# Reading the interface between a minibinder and an Imm52 immunity protein

The starting design is an 84-residue helical minibinder set against an Imm52 family immunity protein from Streptomyces. All structures here are predicted, and every binding outcome is computed from them rather than measured.

Target: MERLVRGFWGPRPETEAEVATRCVGFLTRLGAIFPGLPTKWHGVRDQGSETIVPADADAVAAHLRAVAGDGNDPSAVGHRIALYATAAEHTAIDIAGNAGGRPQFAPHAIVVQVDGPGGDDRALLATLRALAEEWDIDWGDVTDDDLMDELEDAGLDPGSPTAGRALFLSRGRAARVSGAPLPVGAEPAPHAGAILDLSSLQSTEAVVAVNRSLEATGALQPLPRPMTGPKLPAP

Starting design: MKELDEEDKEMLREVFKSFPFSVVAEKAEELVDVIVEAAENGLTVDEAREAVLEKIEDELGVKTSKYHYKLDFIVAYLREKEEE

Co-folded model of the target and the binder:
């Protein structure tokens, strides 16, 4: 089963070097989470065009420049990130997203796809914490395509923040959740955020109920469009 | 679905240019046109989503599963516009 760990945030202009620094920090964290993960990643420029990208700031920055030379304007949508590697036990790790731009409508994202035995709930939660720490995200989740389909069938909007098997909320979002009736406690998380570990919930109905409670607080509202900042402000 | 104005088209361009595949980003205007035609033909937002997905995957040869969240942003935007 393919699992997804996703992080999202609004406009935050960053240089190639600043994005590369975040990326290296994140790749280093993944190496501690997934046994046997190499420090050299496959970097994707175009379909079928690949390079080797060491987990090193200069190498990542050079890769981002090379991708920008393919006709993309990083000032608007950010630098494109597409890296993959294989950890022990054939656990495939794919990283895709955009960072360092000023999007007005589509937030930045880093999406990590994990396929294989190494992608257990503990590893995926640790990956979400790493996303939150290194990319300083607004919100993020642990989910999969089947769960997202079930939530949509229940009437939740897949284009808005949702809680899956786990949810990270930045400081401003977390401040809204205080006192909400939830079946799990909020755990402290990077940058004064909070994590909800929902992996113990036994049914889609329970996950839907958490989403409805969080919606009632305003913690799951999308950033207003056009977006002007990286995170939902505190109330 | 409602016909699209210039601000709607700018949003769509932004999303399509954000894909990590140059073949998609270079065809952003054609992908916008798919949605514009869907609106002109009275298709639903879901039908417009499927038409775009079909063009990206079948005609451009790009697998998009981990980037479906970008289509989800489009769908959310267009559904909100219908409620106006």
């Amino acid at each position: 089963m393919e699992r997804l760990v996703r992080g999202f945030w609004g406009p935050r202009p960053e240089t190639e070097a600043e994005v590369a620094t975040r990326c290296v920090g994140f790749l280093t964290r993944l190496g501690a989470i997934f046994p046997g993960l190499p420090t050299k990643w496959h970097g994707v420029r175009d379909q079928g065009s690949e390079t080797i990208v060491p987990a090193d700031a200069d190498a990542v920055a050079a890769h981002l420049r090379a991708v920008a030379g393919d006709g993309n304007d990083p000032s608007a949508v950010g630098h494109r990130i597409a890296l993959y590697a294989t950890a022990a036990e054939h656990t495939a790790i794919d990283i895709a997203g955009n960072a360092g731009g000023r999007p007005q409508f589509a937030p930045h994202a880093i999406v990590v796809q994990v396929d294989g035995p190494g992608g257990d709930d503990r590893a995926l939660l640790a990956t979400l914490r790493a996303l939150a720490e290194e990319w300083d995200i607004d919100w993020g989740d642990v989910t999969d395509d089947d769960l997202m389909d079930e939530l949509e069938d229940a009437g939740l909007d897949p284009g808005s923040p949702t809680a899956g098997r786990a949810l990270f909320l930045s400081r401003g979002r977390a401040a809204r959740v205080s006192g909400a009736p939830l079946p799990v406690g909020a755990e402290p998380a990077p940058h004064a955020g909070a994590i909800l570990d929902l992996s113990s919930l036994q049914s889609t109905e329970a996950v839907v109920a958490v989403n409805r409670s969080l919606e009632a607080t305003g913690a799951l509202q999308p950033l207003p469009r056009p977006m002007t900042g990286p995170k939902l402000p505190a109330p | 679905m409602k016909e699209l104005d210039e601000e709607d088209k700018e949003m769509l361009r932004e999303v399509f240019k954000s894909f990590p595949f140059s073949v998609v980003a270079e065809k952003a205007e054609e992908l916008v046109d798919v949605i514009v035609e869907a609106a002109e033909n009275g298709l639903t937002v879901d039908e417009a989503r499927e038409a775009v997905l079909e063009k990206i995957e079948d005609e451009l040869g790009v697998k998009t599963s981990k980037y479906h969240y970008k289509l989800d942003f489009i769908v959310a935007y267009l559904r909100e516009k219908e409620e106006e």

Binder helix 1 lies along a target loop, with E7, M11 and E14 gathered around the target's F105. The stretch leading into helix 2 hydrogen-bonds to the target's N98, R80 and D46. Helix 4 and the loop before it cover the target's strands, then reach salt bridges with its E152 and R225.

Each variant makes substitutions in the best binder so far, called the parent.

## Helix 1 and its neighbours

Binder S18 rests against the target's V77 and makes a backbone hydrogen bond to its N98, while binder F73 sits among target F8, A106 and P107. How does S18->D with F73->H compare with the parent?

Result: It is predicted to fall far short. The variant has no reliable placement on the target. Added polarity beside nonpolar surfaces is a plausible cause, but either substitution could be responsible.

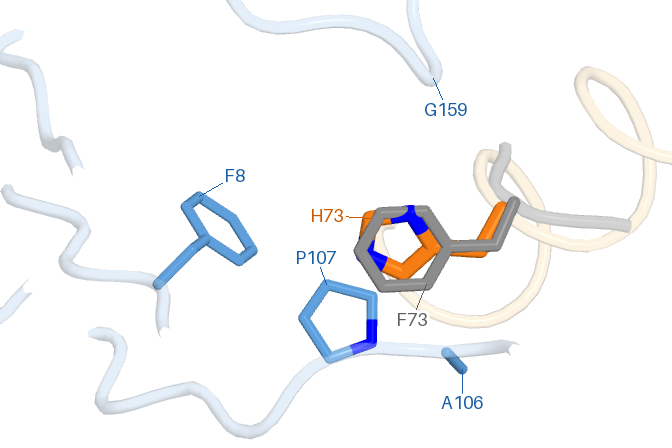
F73->H beside target F8, A106, P107 and G159, with the old side chain gray, the new one orange and target residues blue. Only one of the repeated predictions is pictured each time, with dashes for its possible hydrogen bonds; a bond that most other predictions lack is treated as absent in the text.

Binder V15 only grazes the target's A106. Does V15->K improve binding?

Result: No, a large regression is predicted. Again, the binder cannot be placed with confidence. A long, charged lysine may be hard to accommodate where helix 1 approaches the target loop.

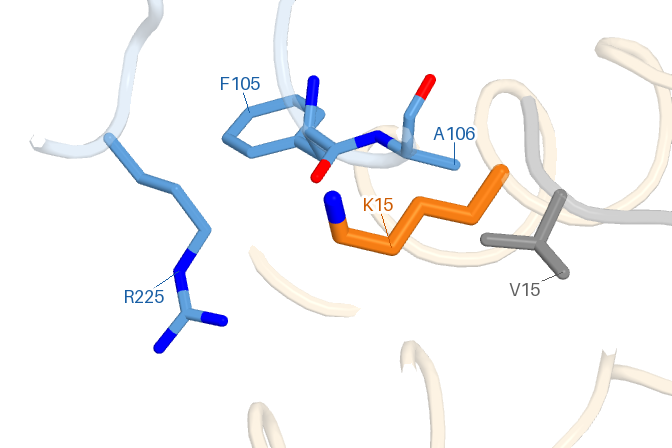
V15->K, laid onto the parent's pose, with target F105, A106 and R225.

Binder M11 leans on the target's F105, which binder E10 just brushes. Is the effect of E10->L with M11->L on affinity positive, negative or null?

Result: Null, as computed, so the parent stays. L11 keeps the contact with the ring, and L10 has no consistent partner. Leucine appears to supply much the same nonpolar surface as methionine.

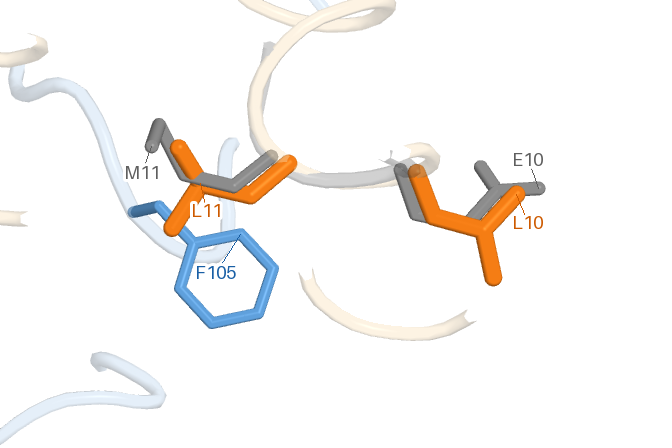
M11->L and E10->L beside target F105.

## The binder's loops and the target's strands

Binder F21, in the loop after helix 1, lightly touches the target's R80. Should F21->Y keep, gain or lose binding?

Result: It is expected to keep it. Y21 skims the target's D46, and binder F73 adds contact with target G159. The extra hydroxyl seems to find little to do, and it is not carried forward.

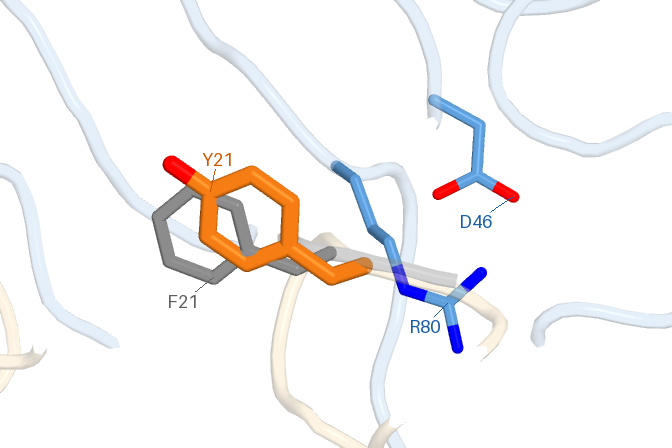
F21->Y with target D46 and R80.

Binder S65 grazes the target's Q113, and binder R79 forms a salt bridge with its E152. How does S65->D with R79->I affect the design?

Result: It probably matches the parent in predicted binding, and the parent stays. Neither new residue holds a target contact. The salt bridge looks dispensable, unless D65 compensates for its loss.

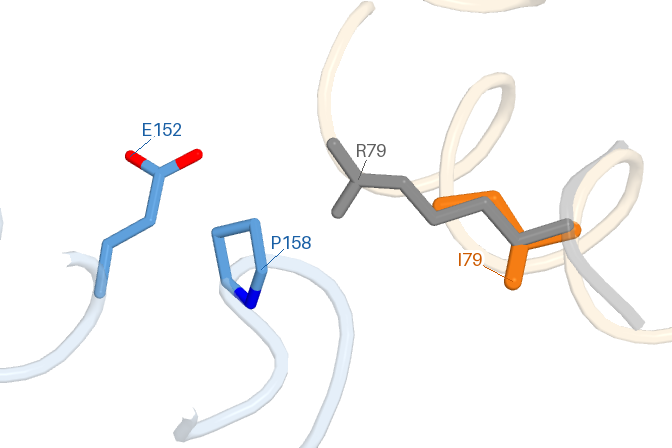
R79->I with target E152 and P158.

Back at binder S18, beside the target's V77 and N98, does S18->I improve binding?

Result: No, the prediction is a regression. I18 touches both target residues but lacks the backbone hydrogen bond to N98. Contact with target G159 also passes from binder A76 to F73. The branched side chain may hold the backbone away from its partner.

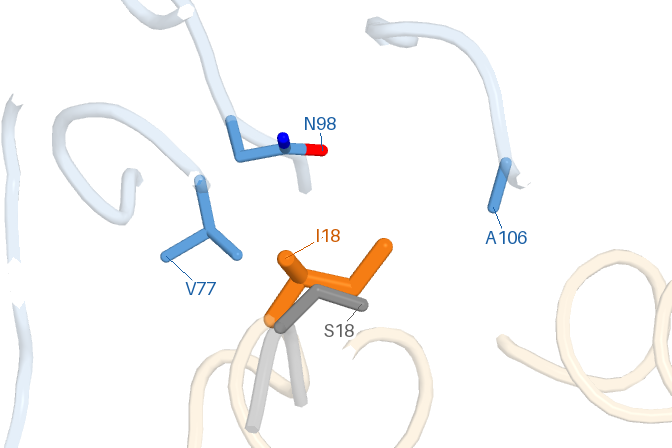
S18->I with target V77, N98 and A106.

In helix 4, Y69 covers the target's F8, A109 and V111, and D72 meets its P158. Is the effect of Y69->K with D72->N positive, negative or null?

Result: Negative, by prediction. N72 still meets P158. K69 touches target F8 and W139 and hydrogen-bonds to the backbone of target S160, but sits near the target's positively charged R6. Elsewhere, binder S18 loses its hydrogen bond and binder E26 approaches the like-charged target D46. Repulsion and poorer cover of the nonpolar patch could explain the loss, though neither substitution is tested alone.

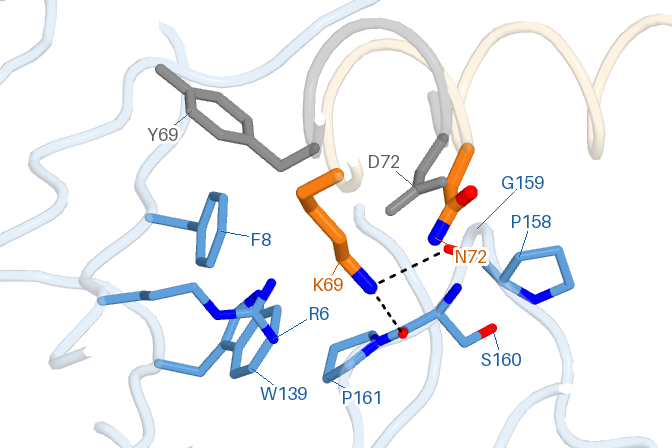
Y69->K and D72->N with target residues including R6, F8, W139, P158 and S160.

## Contacts with the target's loops

Binder E7 lies against the target's F105. Is E7->D expected to keep, gain or lose binding?

Result: It likely keeps its predicted binding. The shorter D7 no longer reaches the target consistently, suggesting that this contact contributes little. The parent retains E7.

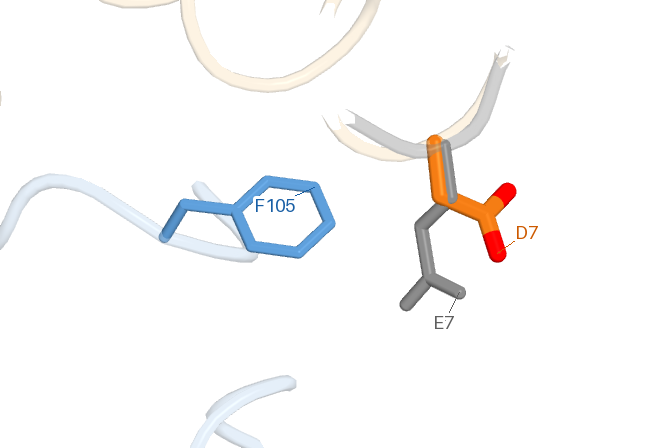
E7->D beside target F105.

Binder S22, in helix 2, hydrogen-bonds to the target's D46. How does S22->A compare with the parent?

Result: The two are computed to be about level, so S22 stays. A22 bonds to target D46 through its backbone, which may be why the hydroxyl can be spared.

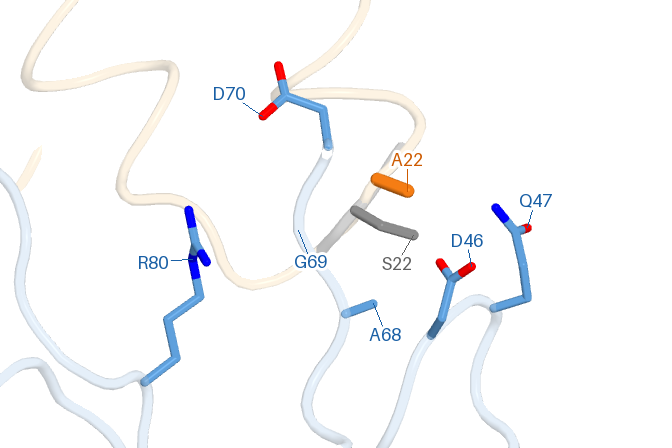
S22->A with target residues including D46, Q47, D70 and R80.

Binder Y77, in helix 4, makes only glancing contact with the target's R225. Does Y77->E improve binding?

Result: Yes, an improvement is predicted, and this variant becomes the parent. E77 lies against R225 and forms a salt bridge with it, a plausible source of the gain. Other contacts shift too: binder F73 reaches target F105 and binder A76 reaches target D157, while helix 4 gives up contacts with target F8 and P158.

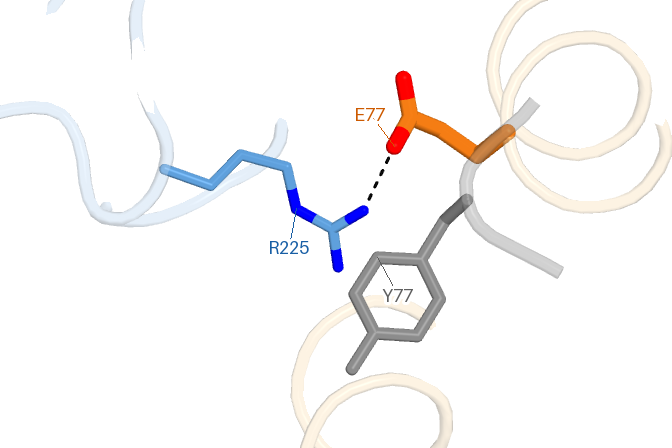
Y77->E beside target R225.

Binder E77 now pairs with the target's R225, and binder E7 still rests on its F105. Is the effect of E7->L with E77->L positive, negative or null?

Result: Negative, as modelled. Both leucines touch the same partners as before, but L77 cannot form a salt bridge, and binder A76 and R79 lose their hold on target D157. The missing charge pairs may account for the drop, although L7 could contribute.

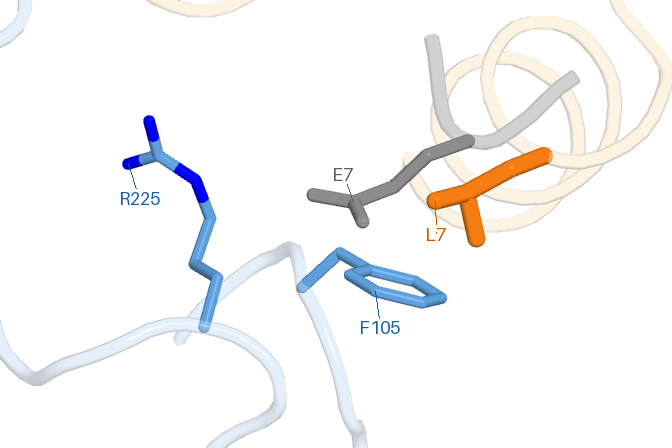
E7->L with target F105 and R225.

In this parent, binder S65 has no lasting target contact, while E77 bridges to the target's R225. Should S65->N with E77->Y keep, gain or lose binding?

Result: It is expected to gain, and both substitutions are carried forward. Y77 rests against R225 without a salt bridge, and N65 finds no regular partner. Because position 77 is tyrosine again, the new parent differs from the starting design only by S65->N, which therefore accounts for its advantage over the start. The contacts at 65 do not explain why; an effect on loop shape is one possibility.

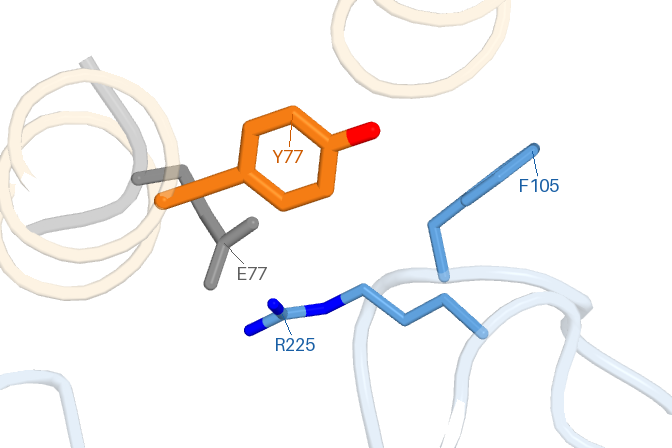
E77->Y with target F105 and R225.

## Around the target's D46, R80 and D94

Binder F21 now brushes the target's D46. How does F21->I compare with the parent?

Result: It is predicted to underperform. I21 grazes target V44 and A82, neighbouring binder P20 moves from target R80 to A96 and G97, and binder S22 loses its backbone hydrogen bond to target D46. Since tyrosine is tolerated in the starting design, an aromatic ring may support this loop in a way isoleucine cannot.

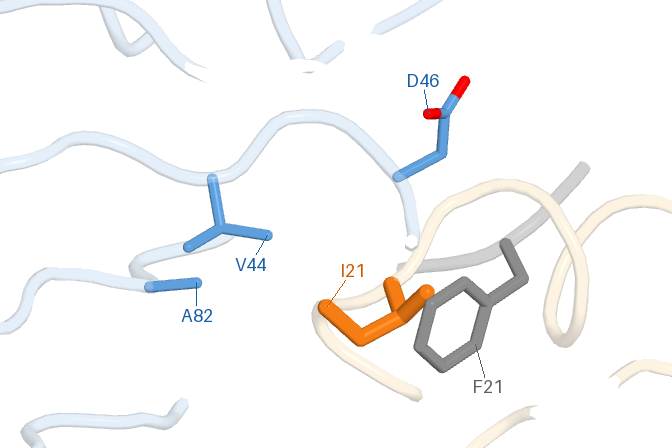
F21->I with target V44, D46 and A82.

Binder K17 hydrogen-bonds through its backbone to the target's R80. Does K17->E improve binding?

Result: No, the computed regression is large. E17 loses that bond and only skims target V77 and R80. Binder K66 also loses its packing against target D94, and binder F73 leaves target F105. The charge reversal may shift how the binder sits, but the contacts do not fully explain so large a drop.

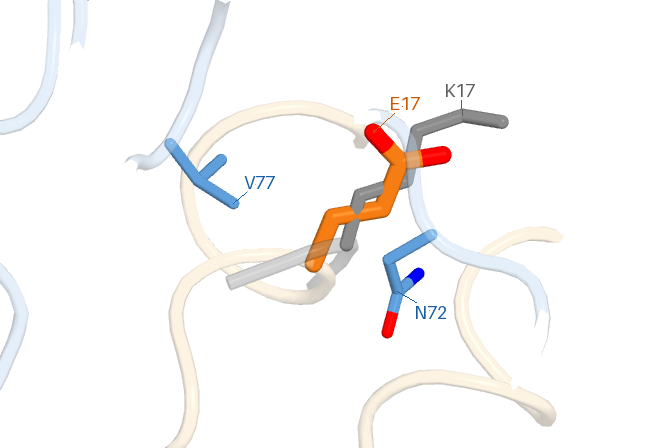
K17->E with target N72 and V77.

Binder K66 lies against the target's D94 and forms a salt bridge with it, while binder F21 lightly touches target D46. Is the effect of F21->I with K66->P positive, negative or null?

Result: Negative in the prediction. P66 trades the salt bridge for contact with target A96 and V111, I21 grazes target V44, and binder S22 again loses its backbone bond. F21->I is unfavorable alone, so proline's own effect is unclear, beyond failing to rescue it.

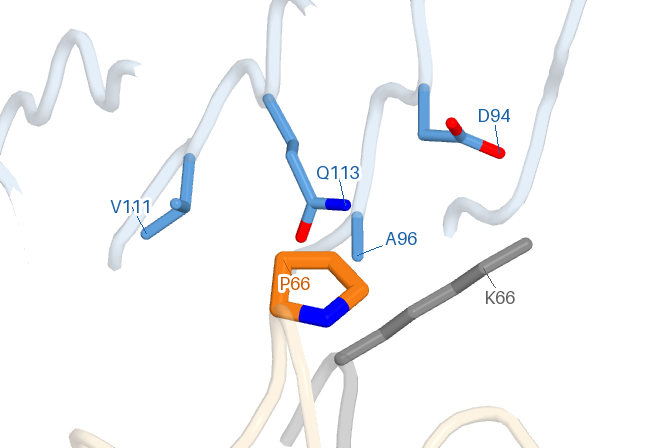
K66->P with target D94, A96, V111 and Q113.

Binder S22 bonds to the target's D46 through both backbone and side chain, while L53, in binder helix 3, has no persistent target contact. Should S22->E with L53->K keep, gain or lose binding?

Result: It is expected to lose a great deal. E22 replaces those bonds with a negative charge beside target D46, and helix 4 loses its contacts with target D157. K53 stays off the target. Repulsion is a likely cause, though K53 might also disturb the binder's fold.

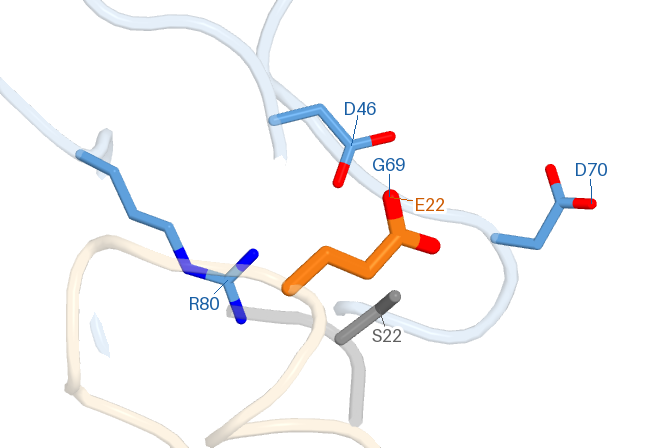
S22->E with target D46, G69, D70 and R80.

## The whole complex

The best design overall is the starting sequence with S65->N. Its modelled interface is confident, and its predicted binding is far better than the start's.

Final design: MKELDEEDKEMLREVFKSFPFSVVAEKAEELVDVIVEAAENGLTVDEAREAVLEKIEDELGVKTNKYHYKLDFIVAYLREKEEE

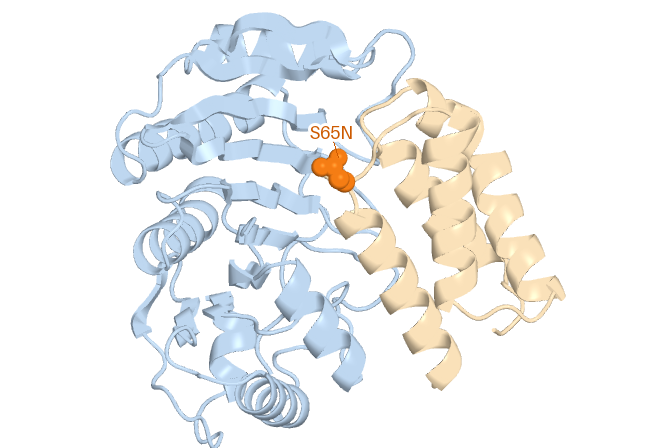
The final complex, with the target pale blue, the binder pale orange and the S65->N side chain as orange spheres.

## What this target wants from a binder

The predictions favor a helix 1 that fits closely along the target's F105 loop, with methionine or leucine at binder position 11. Binder E14 hydrogen-bonds to that loop's backbone, though its importance is untested. Beyond it, they favor V15, K17, a small serine at 18, an aromatic ring at 21 and a small, neutral residue at 22 facing the target's D46.

Across the target's strands, the favored binder has asparagine at 65, K66 paired with target D94, and aromatic Y69 and F73 over nonpolar surface. Support for those last three comes only from contacts and paired substitutions. Opposite target R225, glutamate at 77 helps the starting design and tyrosine serves alongside N65; E77 with N65 is untested.

The predictions argue against lysine at binder position 15, glutamate at 17, and isoleucine at 18 or 21. More tentatively, they disfavor an acid beside target D46, a lysine near target R6, and added polarity at binder positions 18 and 73. Light contact does not make a position free to change: binder positions 15, 21 and 65 hardly meet the target, yet each alters predicted binding.